# Designing a nanobody against NrdC

The target was NrdC: MSKSPGGTVIYTRTGCPYCTKIKEVYNMNGWTFTEYQLNVQYTRAQFKQEFGPNATFPQVVINGQKMGGCTETVKYLRESKLL

The starting nanobody, numbered sequentially along its chain, was: QVQLVEYGGGSVQAGGYLRLSCVASGSISSFNFMGWYRQAPGKERELVASILSDGGTYYADSVKGRFTISRDNAKNTVYLQMNSLKPEDTAVYYCAAHKGLALGREYWGQGTQVTVSS

The predicted pose of the binder on its target:
Amino acid sequence: MSKSPGGTVIYTRTGCPYCTKIKEVYNMNGWTFTEYQLNVQYTRAQFKQEFGPNATFPQVVINGQKMGGCTETVKYLRESKLL
Amino acid sequence: QVQLVEYGGGSVQAGGYLRLSCVASGSISSFNFMGWYRQAPGKERELVASILSDGGTYYADSVKGRFTISRDNAKNTVYLQMNSLKPEDTAVYYCAAHKGLALGREYWGQGTQVTVSS
């Protein structure tokens, strides 16, 4: 698994197991990403405005496209033959 | 369109202080995030301090209690007051700002060198 999925931003919060899980997927494959943490780079209000009032953590954006959370991102990576 | 320029870097003895300024060419009131990153030779760039549009602040553990971030919207300027400086604070300090969340509209300054000698 050498080919990167592209520019990735992962929106996280503290105490979030699925945030840890998706970061581990990237780390195990040697893929880089940018992490934005709640109350460090953005507020909860900004998160809800961007991803919707019912959005949960994490949210993953790859090459400017919103993937959803951990499960949706892993599905995308598998369908793209990157995993 | 917004340009960020850092001022106030330099050389100081350990235990000293410096105040960095980040002056924007346009209004900073629309930024969701403004912050200071630093990068020492051979190390990854790290977030040192940030201030959000709601006034919330963040500090890295390595600088907590020694550094203070503030902003003055009227002057389009963000400050980093660095007290009790240590040699490990030696780095290039960058100002950064975001307007959007998912669209990657990031603005960066050119960096200013801070050198702390023992």

All structures were computed, and whether a swap strengthened, weakened or preserved binding was likewise predicted rather than measured.

## Contacts with target V40 and Y36

The first mutant combined F33L in CDR1 with Y58V in CDR2. Both original rings lay against target V40, and F33 also touched target Q41. The pair was predicted to destabilize the complex severely, and the mutant could not be placed reliably on the target. The smaller aliphatic side chains may have covered this loop less well than the flat rings. The starting design remained the current lead.

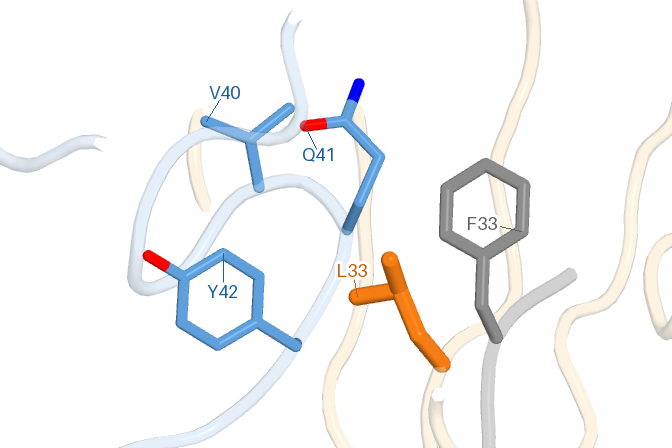
Binder swap F33L beside target V40, Q41 and Y42, with the old side chain gray, the new one orange and target residues blue. Each close-up shows one of several predicted models, with close polar atoms joined by dashes; the discussion ignores those that don't recur across predictions.

D54T in CDR2 came with E106M in CDR3. D54 had rested against target T43, while E106 was hydrogen-bonded to target Y36. This mutant was a poorer predicted binder, and its position on the target was uncertain. Methionine is a poor substitute for a carboxylate as a hydrogen-bond acceptor, which may explain part of the loss.

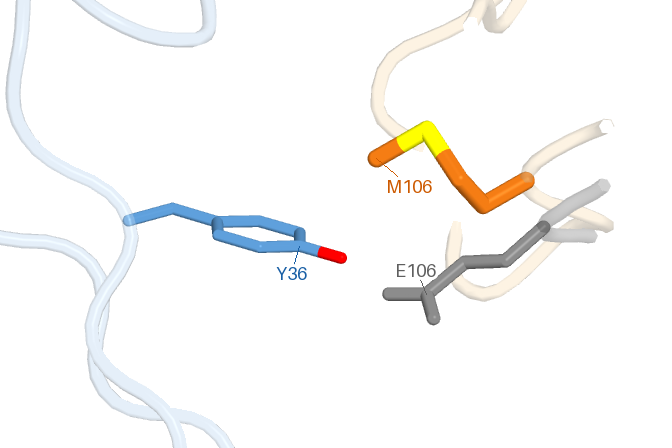
Binder swap E106M beside target Y36.

## CDR3 and the target helix

Y58S removed the ring beside target V40, and A102H enlarged a CDR3 residue that touched E50 and F51 in a target helix. Together they were computed to be unfavorable. S58 still reached V40, and H102 formed a hydrogen bond to E50 but no longer touched F51. The new polar contact perhaps failed to repay the lost nonpolar surface.

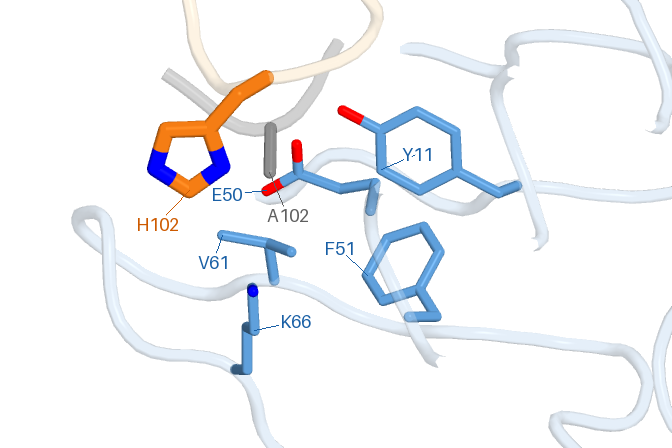
Binder swap A102H among target Y11, E50, F51, V61 and K66.

H98M and L101E both altered CDR3. H98 had touched target Q41. L101 had nestled among target Y11, Y42 and E50, with its backbone hydrogen-bonded to Y11. The mutant was expected to be a much weaker binder, and no dependable binding mode emerged. A likely cause was the negative charge placed between aromatic rings and next to the target's own acidic E50.

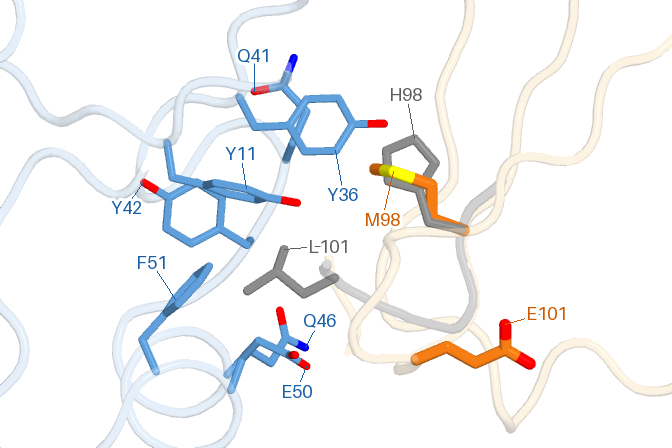
Binder swaps L101E and H98M, laid onto the earlier design's pose, with target Y11, Y36, Q41, Y42 and E50.

The same two positions, one beside target Q41 and the other among target Y11, Y42 and E50, then received H98R and L101M. This combination was predicted to improve binding and became the current lead. R98 lay against target Y36 and hydrogen-bonded to it. M101 kept the leucine's contacts and also reached target Q46. Binder A102 gained a backbone hydrogen bond to Y11, although binder N32 lost its bond to Q46. Reaching Y36 while keeping position 101 nonpolar plausibly helped, but the two swaps could not be credited separately.

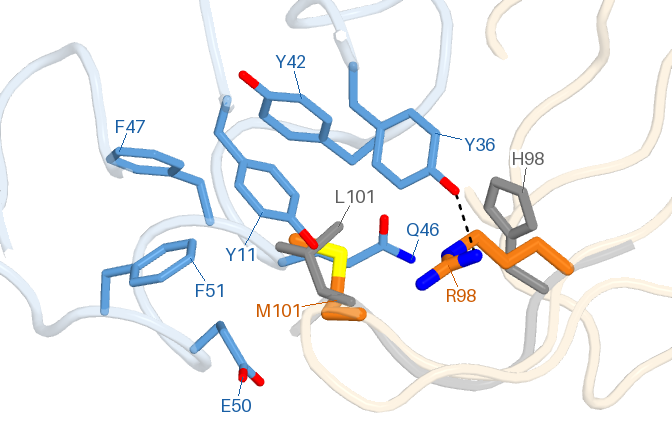
Binder swaps L101M and H98R with target Y11, Y36, Y42, Q46 and E50.

## CDR2 and the target loop from N39 to T43

L52F, D54Q and Y58F were made together in CDR2. L52 had spanned the target loop from N39 to T43, flanked by D54 at target T43 and Y58 at target V40. The result was a far poorer predicted binder. F58 stayed on V40, but F52 lost N39 and Q54 made no lasting contact. Binder S53 lost its hydrogen bond to target Q46 and binder F33 left V40, while binder N32 gained a backbone bond to Q46 and binder A102 reached target F51 and K66. This reshuffling suggested that the bulkier ring at 52 had shifted the fit.

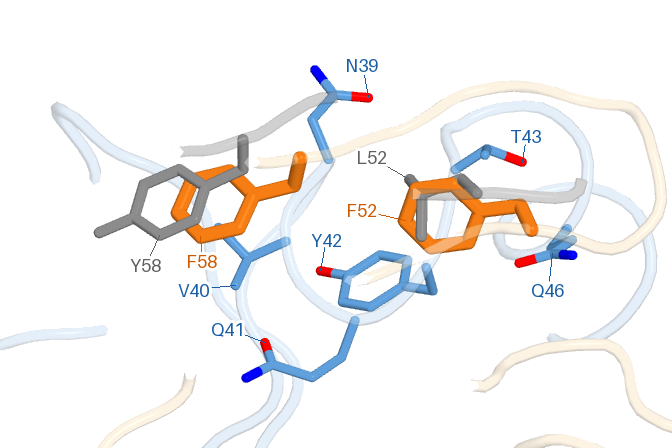
Binder swaps L52F and Y58F along target N39 to T43 and Q46.

Another mutant paired L52V, at the residue spanning that loop, with D54H, beside target T43. It was predicted to impair binding greatly. H54 retained T43, but V52 no longer reached target N39 or V40. Valine was probably too short, so leucine's size and shape seemed to matter beyond its hydrophobicity.

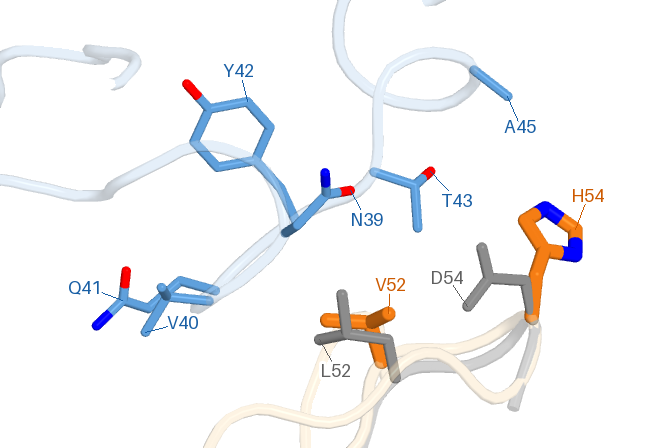
Binder swaps L52V and D54H with target N39 to T43 and A45.

D54Q, at the contact with target T43, was next joined by A102F. In the current lead, A102 touched target E50 and bonded through its backbone to target Y11. The swaps were computed to be highly unfavorable, leaving no trustworthy model of the complex. As with histidine earlier, a ring at 102 may have been too large for a spot where the main chain approached the target closely, though D54Q could also have contributed.

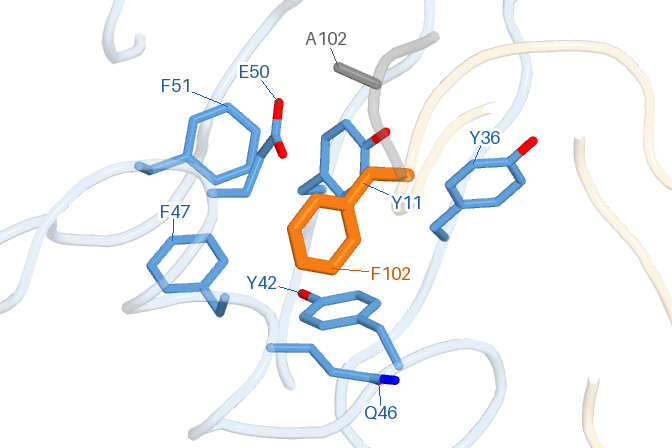
Binder swap A102F near target Y11, Y42, E50 and F51.

S50M and D54Q in CDR2 were combined with L103N in CDR3. Binder S50 had hydrogen-bonded to the backbone of target V40, D54 had touched target T43, and L103 had touched target G64. A much weaker binder was expected, and the mutant found no well-defined position. Methionine lacked the hydroxyl for the V40 bond and needed more room, a plausible cause among the three swaps.

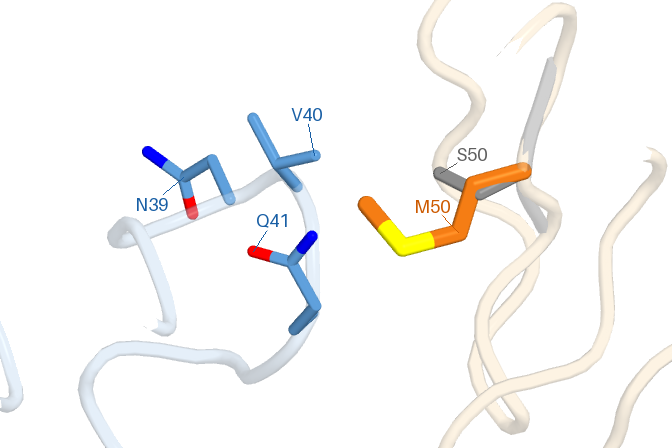
Binder swap S50M, laid onto the earlier design's pose, beside target N39, V40 and Q41.

S50T and L103A revisited the binder residues that met the target's V40 backbone and G64. They were predicted to stabilize the complex, and both were carried into the current lead. T50 preserved the hydrogen bond, while A103 had no persistent contact. Binder framework residue Y37 gained a hydrogen bond to target Q41, binder F33 reached target Y36, and binder A102 reached target V61. In exchange, binder F33 and L52 left V40, and A102 lost its bond to target Y11. Keeping the hydroxyl while trimming position 103 may have let the nanobody settle differently.

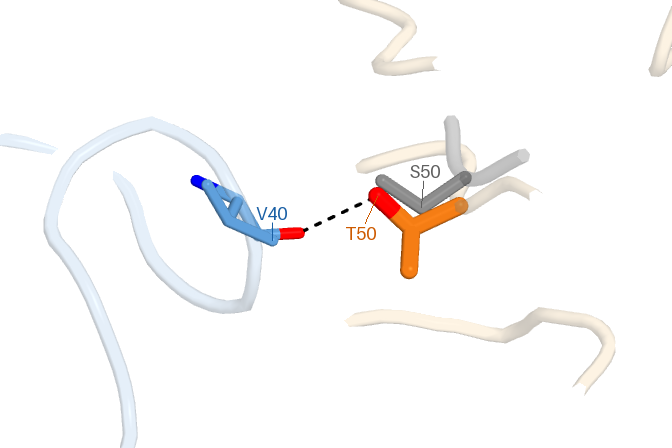
Binder swap S50T beside target V40.

N32E in CDR1 accompanied L52S. N32 had lain against target Q46, and L52 against target N39, Q41, Y42 and T43. The pair was predicted to impair binding severely, and no reliable arrangement was found. Serine probably left much of the loop uncovered, while glutamate brought a charge toward the target helix that carried E50.

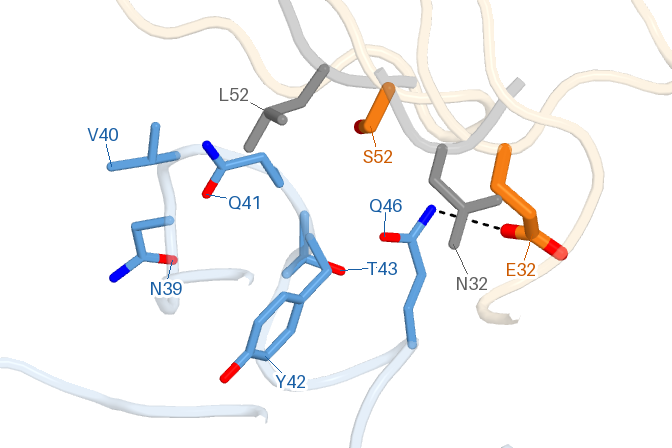
Binder swaps L52S and N32E with target N39 to T43 and Q46.

T50N, L52F and R98N changed the binder residues that met the target's V40 backbone, the surrounding loop and Y36, respectively. This mutant was computed to be strongly unfavorable. Both asparagines kept the existing hydrogen bonds, but N98 no longer lay against Y36, and F52 traded target N39 for V40. Binder F33 also left Y36, and the bond from binder Y37 to target Q41 disappeared. Preserving hydrogen bonds at the swapped positions was apparently not enough when the surrounding fit deteriorated.

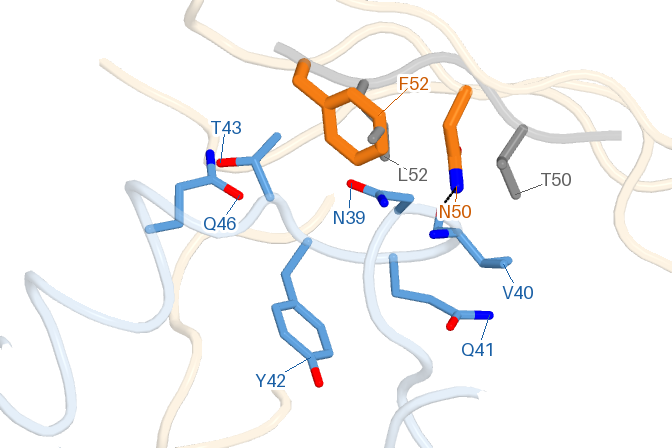
Binder swaps L52F and T50N along target N39 to T43 and Q46.

## CDR1 and CDR3 around target Q41 and Q46

F33Y, R98L and M101L were introduced together. F33 had touched target Y36 and Q41, R98 had both touched and bonded to Y36, and M101 had sat among target Y11, Y42, Q46 and E50. The mutant was a better predicted binder and became the current lead with all three swaps. Y33 kept only Q41, and L98 leaned on Y36 without a hydrogen bond. L101 kept the same neighbors, while the backbone bond to Y11 passed to binder A102, which left target V61. Binder N32 regained its bond to Q46, and binder T50 now also pressed against target V40. Since arginine and leucine both covered Y36 where asparagine had not, covering that ring may have mattered more than bonding to it.

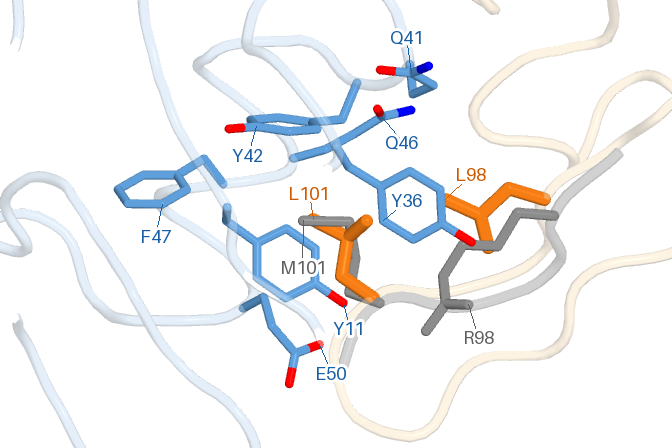
Binder swaps M101L and R98L with target Y11, Y36, Q41, Y42, Q46 and E50.

F31Y and Y33T in CDR1 were tested with S53T in CDR2. F31 had only grazed target Q46, Y33 had rested on target Q41, and S53 had hydrogen-bonded to Q46. The swaps were predicted to destabilize the complex greatly. Y31 remained peripheral and T33 still touched Q41, but T53 merely brushed Q46 and target T43. Binder Y37 also lost its bond to Q41. The missing hydrogen bonds and the missing ring at 33 were all plausible causes.

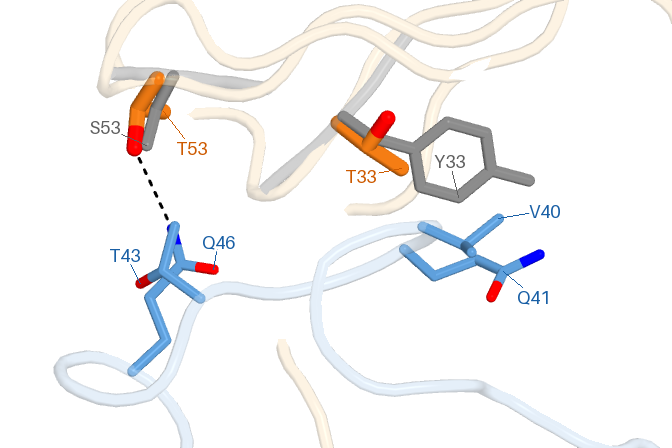
Binder swaps Y33T and S53T with target V40, Q41, T43 and Q46.

Y33L replaced the ring on target Q41, and L101M altered the residue among target Y11, Y42, Q46 and E50. The mutant was expected to be a far weaker binder. Both new residues kept those neighbors, and M101 added a backbone bond to Y11. However, binder N32 and Y37 lost their bonds to Q46 and Q41, and binder T50 lost its close fit against target V40. Because M101 had served in earlier leads, suspicion fell mainly on Y33L.

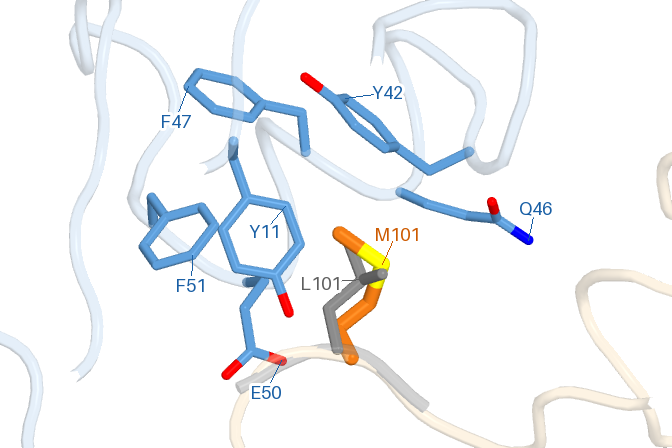
Binder swap L101M among target Y11, Y42, Q46, F47, E50 and F51.

Y33L, again at target Q41, was combined with L101I and A102F. L101 had sat between target Y11, Y42 and the helix, while A102 had bonded to Y11 and touched target E50, F51 and K66. The computed effect was very unfavorable, with no credible placement on the target. Isoleucine's branching near the backbone may have fitted poorly, but the other two swaps had already appeared in poorer predicted binders.

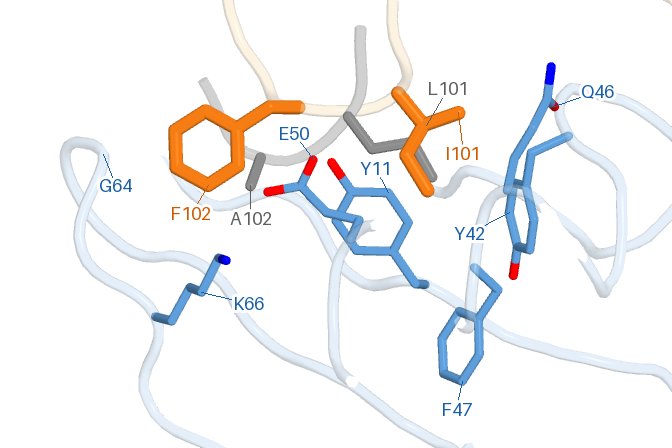
Binder swaps L101I and A102F with target Y11, Y42, Q46, E50, G64 and K66.

N32H, Y58E and L98E spanned all three CDRs. N32 had hydrogen-bonded to target Q46, Y58 had covered target V40, and L98 had lain against target Y36. This was a much poorer predicted binder, and its binding mode was unresolved. The glutamates probably suited those largely nonpolar contacts badly, since a carboxylate is costly to remove from water.

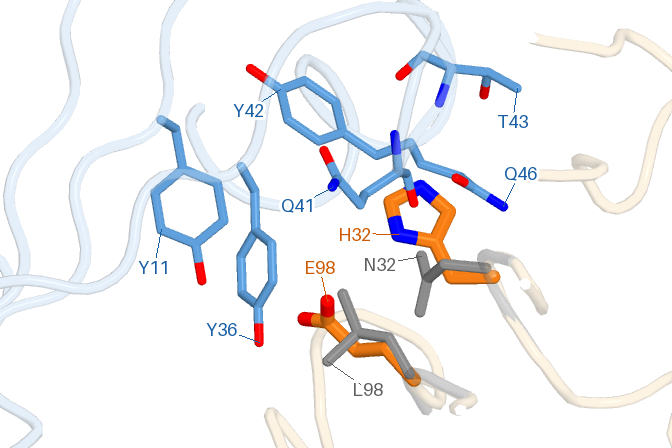
Binder swaps N32H and L98E, laid onto the earlier design's pose, with target Y36, Q41, Y42, T43 and Q46.

## The interface as a whole

The best design came from the F33Y, R98L and M101L mutant and differed from the start by F33Y, S50T, H98L and L103A. It was a far better predicted binder than the starting nanobody, and its interface was modelled with confidence.

Its sequence was: QVQLVEYGGGSVQAGGYLRLSCVASGSISSFNYMGWYRQAPGKERELVATILSDGGTYYADSVKGRFTISRDNAKNTVYLQMNSLKPEDTAVYYCAALKGLAAGREYWGQGTQVTVSS

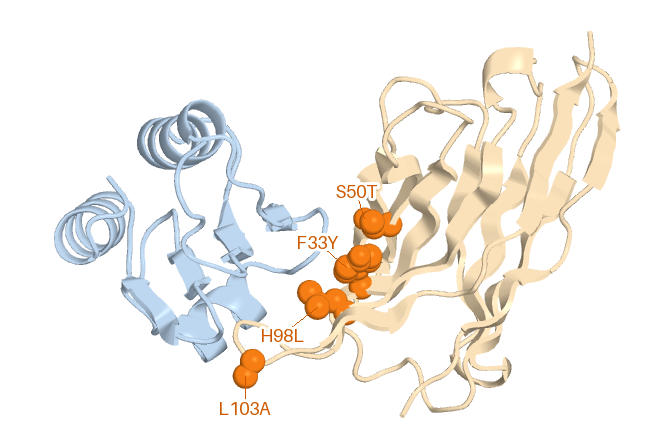
The final complex, with the target pale blue, the binder pale orange and the side chains that differ from the start as orange spheres.

Every mutant carried several swaps, so the preferences at single positions remained inferences. Along the target loop from N39 to T43, the predictions favored leucine at binder position 52 and a small hydroxyl-bearing residue at 50 to bond to the V40 backbone. They also favored an aromatic ring at 33 against target Q41 and tyrosine at 58 against target V40. Binder Y37 supplied a hydrogen bond to Q41, and binder N32 and S53 did the same for target Q46.

In CDR3, the predictions favored leucine or methionine at 101 among target Y11, Y42, Q46 and E50, followed by alanines at 102 and 103. Target Y36 was best served by a side chain at 98 that could lie against its ring, such as leucine or arginine, with binder E106 providing a hydrogen bond.

The predictions argued against glutamate at binder positions 32, 58, 98 and 101, rings at 102, a long side chain at 50, and losing the ring at 33. Every replacement of binder L52 or D54 also belonged to a poorer predicted binder.